The target is a probable chorismate pyruvate-lyase from Pseudomonadota.

Target sequence: MTDFPSYPRGLWRSALPPAVVYDRHWARWAVGADSLTARLRAASSRFRVQLLGQRRAMPLRDEWRCLGMSGPAETLVREVLLICDEIPVVYAHTIVHPRSVALDWPFLKALGAQPLGHSLFADPRVQRGDFEFALLDARHPLVRRAHDALGDAPVAGTARLPARRSVFRRGASAMLVTEVFLPALAGFHPPR

Starting minibinder: SKEEVKKNLDKAYQKATDAVDRGAGKKEIEAVKKELEKYAKQAIKAFGNDDDVLKAIMSIFKN

Structure prediction before any mutation:
């Protein structure tokens, strides 16, 4: 069973890929400094979060070093859909080392379907790292998980999905939040 | 066409990132870099955003 390395190692970069640079719609969603949740609320009549699950799972090959891990070990994985006007527009995938949940991120146990952003930005001890960006194709496990959540499958020739991620740190603890922009987000215009 | 310029740049970017990621030899790296720079210049002329495009290209070859 090989769920690992069928996708490039250098996928995530601090600069937007040129294909995103020249698609101003995606560039505006990708580089906004404000909470994505706040921007999605402003861009829609109704916004909600659908909790897909919180479970222990191995991190992806391109994730565990972001948490400062020397190798892969189980993490707490949280998956949600961000939904605008009943249309899923973002698939979000969050990983946390399990020992960090009890000490540094206790709100995760009770969060349910509530957005992470309020809890993270309300805590002055939390530091958000800079964004990294990628264009994810159907080989990437996050694209497969996003389509599983939508109840469909990627079609041959399906466009790559823009994605961004950032590490949130609190002391020695880290949480990686990855946001995959779904095709339907093309129908929503980012506010400022 | 403007869409073809974007397509060519995207293809060249993917080719360059793949070559760097594989640790390709000097000759191949020089070839993909030259091709990428060619299409980057065409795209910048057509659409602007010099700084963002150049930053993306330079990030491939710095690391």
């Amino acid at each position: 069973m090989t769920d690992f390395p069928s996708y490039p190692r250098g996928l995530w970069r601090s600069a937007l890929p040129p294909a995103v640079v020249y698609d101003r719609h995606w560039a505006r969603w990708a580089v906004g400094a404000d909470s994505l949740t706040a921007r999605l609320r402003a861009a829609s009549s109704r916004f909600r979060v659908q909790l897909l699950g919180q479970r222990r799972a191995m991190p992806l090959r391109d994730e565990w070093r972001c948490l400062g891990m020397s190798g892969p070990a189980e993490t707490l994985v949280r998956e949600v859909l961000l939904i605008c006007d009943e249309i899923p527009v973002v698939y979000a995938h969050t990983i946390v080392h399990p020992r960090s949940v009890a000490l540094d991120w206790p709100f995760l146990k009770a969060l349910g379907a509530q957005p992470l952003g309020h809890s993270l930005f309300a805590d002055p001890r939390v530091q958000r790292g800079d964004f990294e960006f990628a264009l994810l194709d159907a080989r990437h496990p996050l694209v497969r998980r996003a389509h599983d959540a939508l109840g469909d499958a990627p079609v041959a020739g399906t466009a790559r999905l823009p994605a961004r991620r950032s590490v949130f740190r609190r002391g020695a603890s880290a949480m990686l939040v990855t946001e995959v922009f779904l095709p339907a987000l093309a129908g929503f215009h980012p506010p400022r | 066409s403007k869409e073809e310029v974007k397509k060519n740049l995207d293809k060249a970017y993917q080719k360059a990132t793949d070559a760097v990621d594989r640790g390709a030899g000097k000759k191949e790296i020089e070839a993909v870099k030259k091709e990428l720079e060619k299409y980057a210049k065409q795209a910048i002329k057509a659409f602007g955003n010099d700084d963002d495009v150049l930053k993306a290209i330079m990030s491939i070859f710095k690391n």

All structures and binding effects described here are computed predictions, not measurements.

The first mutant is I44F/F47I, on the binder's helix 2, where I44 has no consistent partner and F47 rests against target Y22. It is predicted to engage the target less tightly than the starting design, which remains the incumbent. F44 reaches target V21, and I47 lies against target R24 with a backbone hydrogen bond. Losing the aromatic ring beside Y22 may cost more than these contacts repay.

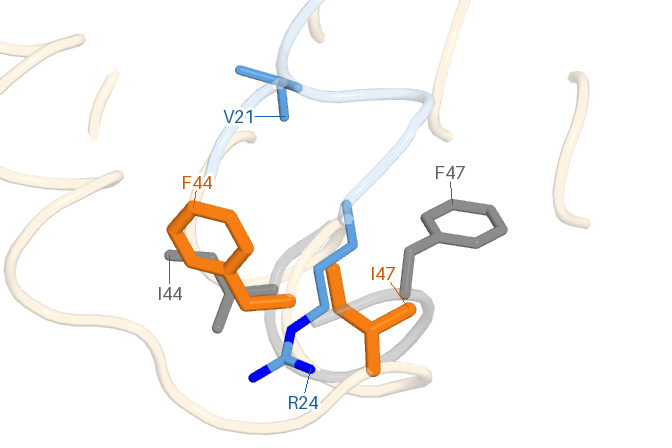
I44F/F47I beside target V21 and R24, with old side chains gray, new ones orange and target residues blue. Here and below, any dashes link polar atoms that lie close in one sampled model; the discussion ignores those that don't recur across predictions.

Next comes T17V/I44N. On helix 1, T17 leans on target R13, while I44 lacks a regular contact. The prediction is enhanced binding, so this mutant becomes the incumbent. V17 still meets R13, and N44 only grazes target V21. Elsewhere, binder Y13 gains target A15, binder V53 gains V21, and binder N49 hydrogen-bonds to the V21 backbone. Valine may suit the arginine's aliphatic stem, or asparagine may let the nearby loop settle; the effects cannot be separated.

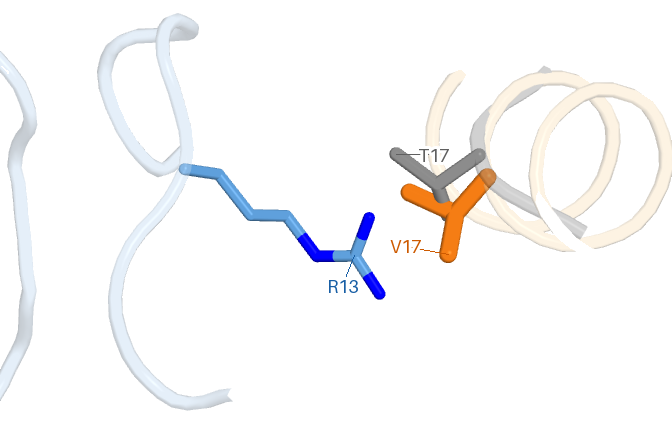
T17V beside target R13.

V17Q/S59T changes that valine against target R13 together with S59 on helix 3, which touches target S14 and makes a backbone hydrogen bond to it. Should the pair be adopted, the target is expected to be held far more weakly. Q17 hardly reaches R13, while T59 hydrogen-bonds to the backbone of target S14 and A15. A flexible, polar glutamine is plausibly a poor replacement for compact valine, though threonine's branch may also interfere.

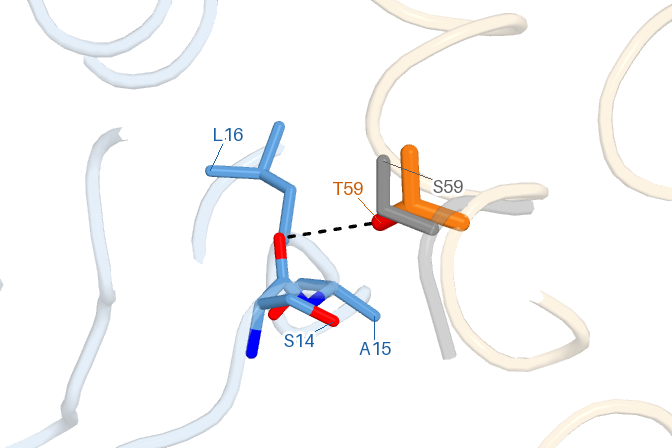
S59T with target S14, A15 and L16.

In G48E/V53M, the loop glycine has a backbone hydrogen bond to target R24, and V53 on helix 3 sits against target V21 and A27. Modelled binding moves sharply downward relative to the incumbent. No reliable pose emerges, so contacts cannot explain the loss, although methionine could be too long for the valine's space.

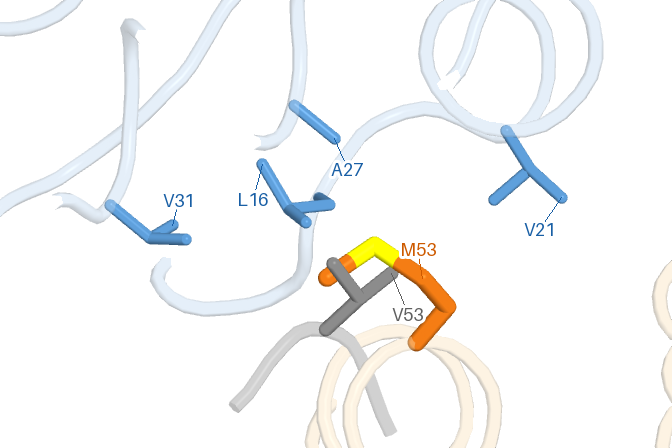
V53M with target L16, V21, A27 and V31.

V17L/A56K lengthens the side chain on target R13 and replaces A56 on helix 3, which touches target L16 and pairs with it backbone to backbone. With these substitutions, the predicted complex weakens greatly. L17 still meets R13, and K56 keeps the L16 interactions while reaching target V31 and F133. However, binder L9, Y13 and V53 lose target Y22, A15 and V21, respectively. I suspect the added bulk disturbs how the helices sit.

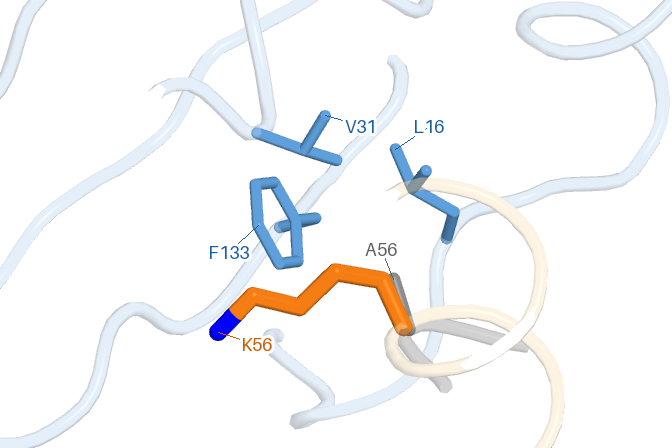
A56K with target L16, V31 and F133.

N44L/F47V returns to helix 2, where N44 skims target V21 and F47 contacts target Y22. This binder is predicted to engage less tightly than the incumbent. L44 now packs against V21, but V47 leaves Y22, and binder N49 loses its hydrogen bond to the V21 backbone. As with F47I, a smaller aliphatic side chain seems unable to do the ring's job, though position 44 changes in both mutants.

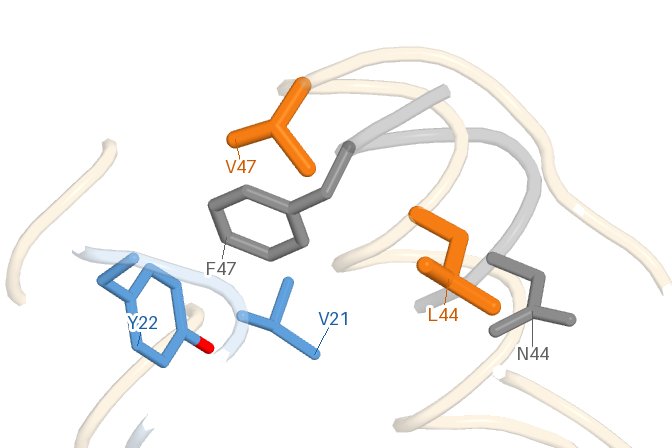
N44L/F47V with target V21 and Y22.

D10A/I60V trims helices 1 and 3. D10 touches and hydrogen-bonds to target Y22, and I60 covers target A15. The computed verdict is greatly reduced binding. A10 only brushes Y22, V60 scarcely reaches target S14 and A15, and binder V17 comes off target R13. Both replacements are probably too short, and alanine has no carboxylate to offer the tyrosine hydroxyl.

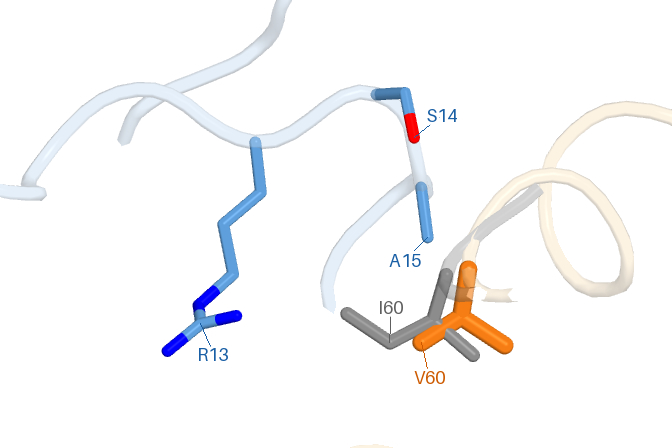
I60V with target R13, S14 and A15.

A56L/I57V alters neighbours on helix 3: A56 pairs with the backbone of target L16, and I57 lies against target V21. Were it adopted, the predicted hold on the target would be much weaker. The binder cannot be placed with confidence, leaving no contacts to interpret. Together with A56K, this suggests that position 56 has little room, although neither substitution is tested alone.

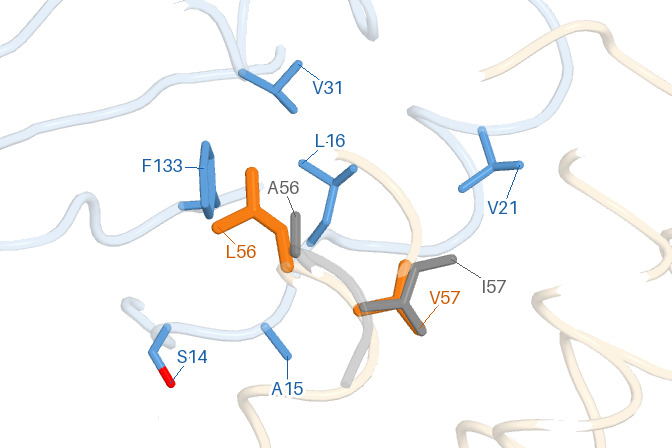
A56L/I57V with target S14, A15, L16, V21, V31 and F133.

N44L/F47W again replaces the asparagine grazing target V21, this time enlarging the ring that contacts target Y22. In the model, binding falls far below the incumbent's. W47 keeps Y22, but L44 finds no steady partner, and binder Y13, V17 and N49 lose their contacts with target A15, R13 and V21. An aromatic residue at 47 is apparently not enough: tryptophan may be oversized, or the loss of N44 may matter.

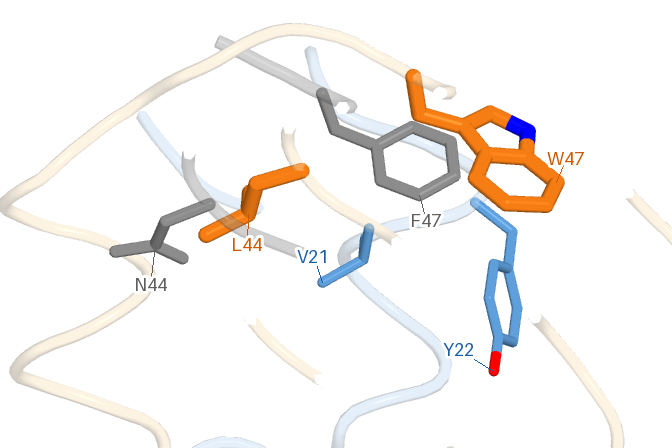
N44L/F47W with target V21 and Y22.

K6M/K62D removes a lysine near each end of the binder. K6 on helix 1 lies along target Y22 with a backbone hydrogen bond, and K62 in the tail forms a salt bridge with target D130. Owing to this pair, the modelled complex weakens considerably. The pose shifts, M6 meets target P18, A19 and Y22, and binder D10 trades Y22 for target R160. D62 has no lasting contact, as one would expect of an acid put in place of D130's positive partner.

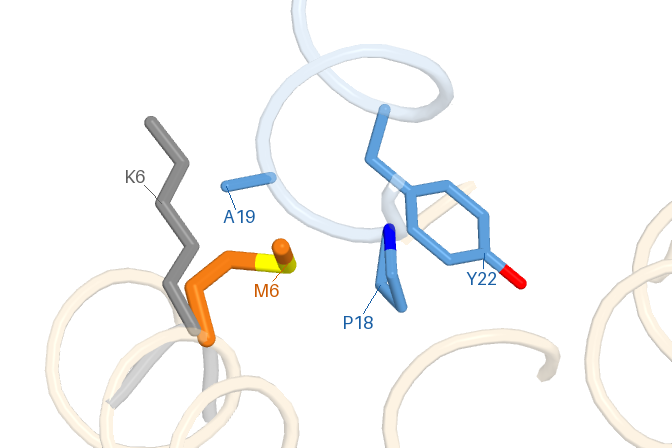
K6M with target P18, A19 and Y22.

In L9F/S59L, L9 on helix 1 contacts target P18 and Y22, while S59 touches and hydrogen-bonds to target S14. The mutant is predicted to engage more tightly and becomes the incumbent. F9 spans target P18, V21 and Y22, whereas L59 stays against S14 without the hydrogen bond. The broader ring plausibly covers this hydrophobic patch better, though the gain belongs to the pair.

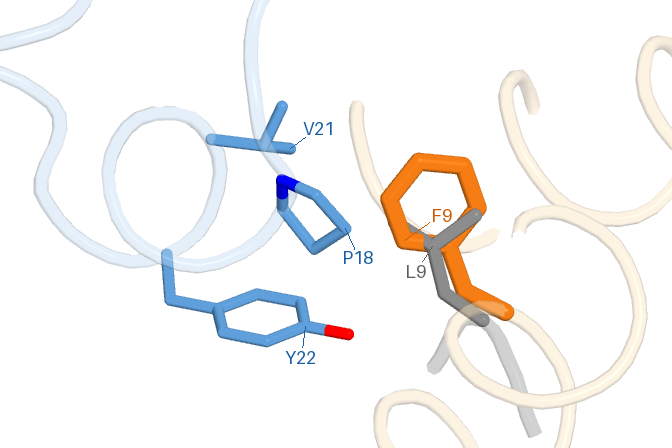
L9F with target P18, V21 and Y22.

D21E/N49L changes polar contacts: D21 on helix 1 forms a salt bridge with target R13, and loop residue N49 hydrogen-bonds to the target V21 backbone. The prediction is a large reduction in binding. Without a trustworthy pose, I can only note that leucine's side chain cannot make that hydrogen bond and that the longer glutamate might misplace the charge.

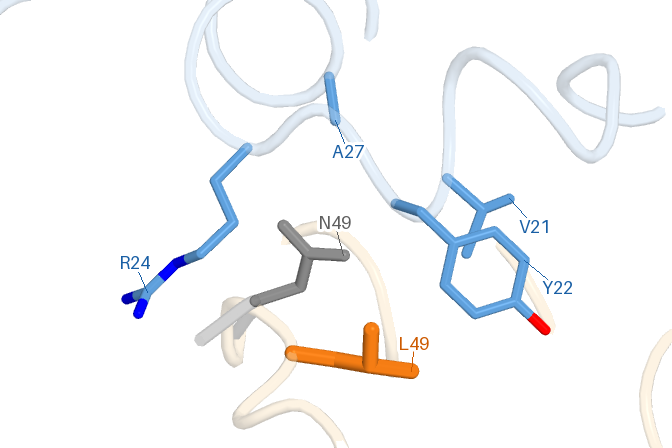
N49L with target V21, Y22, R24 and A27.

N44V/G48D replaces the asparagine skimming target V21 and the glycine that has a backbone hydrogen bond to target R24. Should it be adopted, the target is expected to be held more weakly. D48 lies against R24, forms a salt bridge with it and makes a backbone hydrogen bond to target R28, while V44 has no consistent contact. These contacts do not explain the decline; perhaps giving up N44 outweighs the new charge pair.

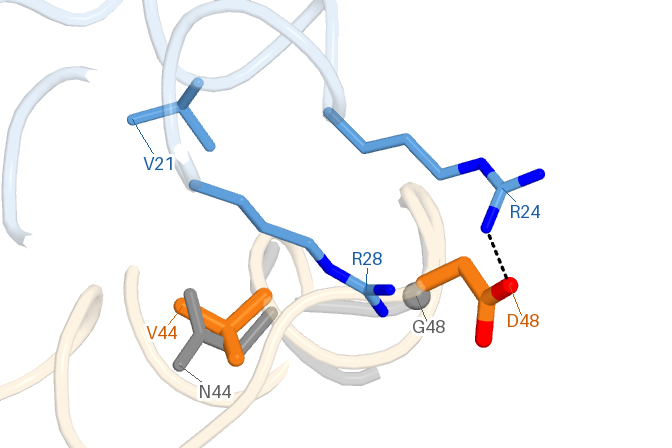
N44V/G48D with target V21, R24 and R28.

A43Y/D50Q involves A43 on helix 2, which just reaches target V21, and loop residue D50, which has no regular partner. Computed binding drops steeply against the incumbent, and no dependable pose remains to show why. Tyrosine may simply be too large for the alanine's space.

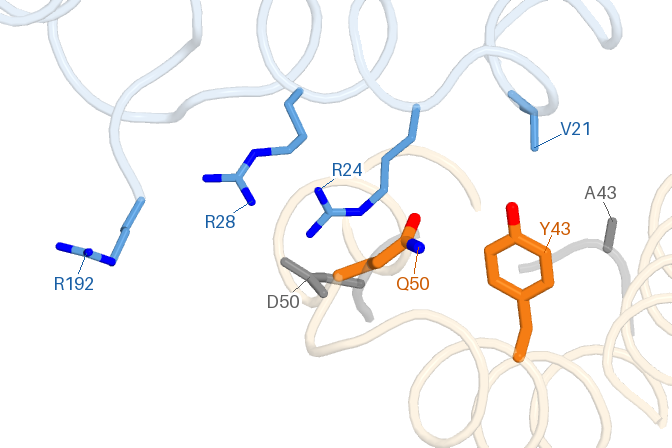
A43Y/D50Q with target V21, R24, R28 and R192.

G48D/L59S revisits the glycine bonded to target R24 and restores serine where L59 rests on target S14. With these substitutions, the predicted complex strengthens, and both are kept. D48 retains the backbone hydrogen bond to R24 and adds packing and a salt bridge, while S59 recovers its hydrogen bond to S14. Either could contribute. Since G48D also appears in the weaker N44V/G48D, its company seems to matter.

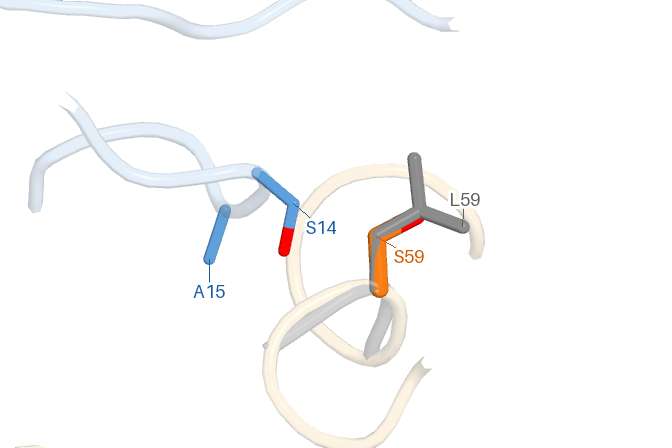
L59S with target S14 and A15.

The best design overall is therefore L9F/T17V/I44N/G48D, predicted to bind far better than the start, with a confidently modelled interface.

Final sequence: SKEEVKKNFDKAYQKAVDAVDRGAGKKEIEAVKKELEKYAKQANKAFDNDDDVLKAIMSIFKN

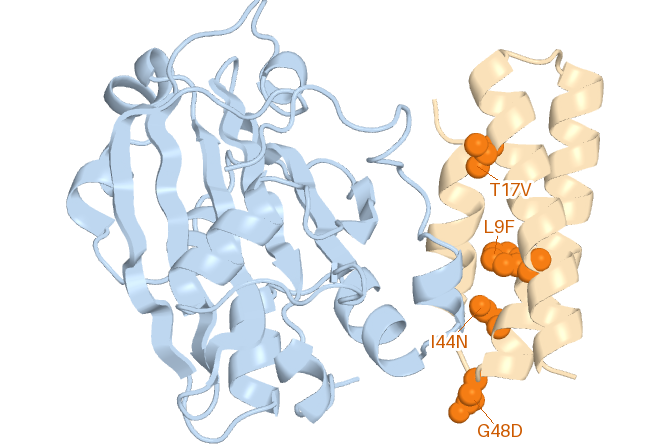
The whole final complex, with the target pale blue, the binder pale orange and the side chains that differ from the start as orange spheres.

The predictions favor a binder that follows the target from R13 to R24. Around target P18, V21 and Y22, they favor aromatic rings at binder F9, Y13 and F47, supported by K6, I57 and a hydrogen-bonding D10. Target R13 is best met by compact binder V17 and acidic D21. Along target S14 to L16, the preferred helix 3 offers a small A56 for backbone pairing, a hydrogen-bonding S59 and a full-sized I60. Binder N49 secures the target V21 backbone, while binder D48 and K62 complement the charges of target R24 and D130.

With the caveat that every substitution comes paired with another, the predictions argue against longer side chains at binder positions 17, 43, 53 and 56, hydrophobic replacements for N44, exchanging F47, and removing the polar groups of D10, N49 or K62. A new local contact seldom appears to pay when established contacts elsewhere are loosened.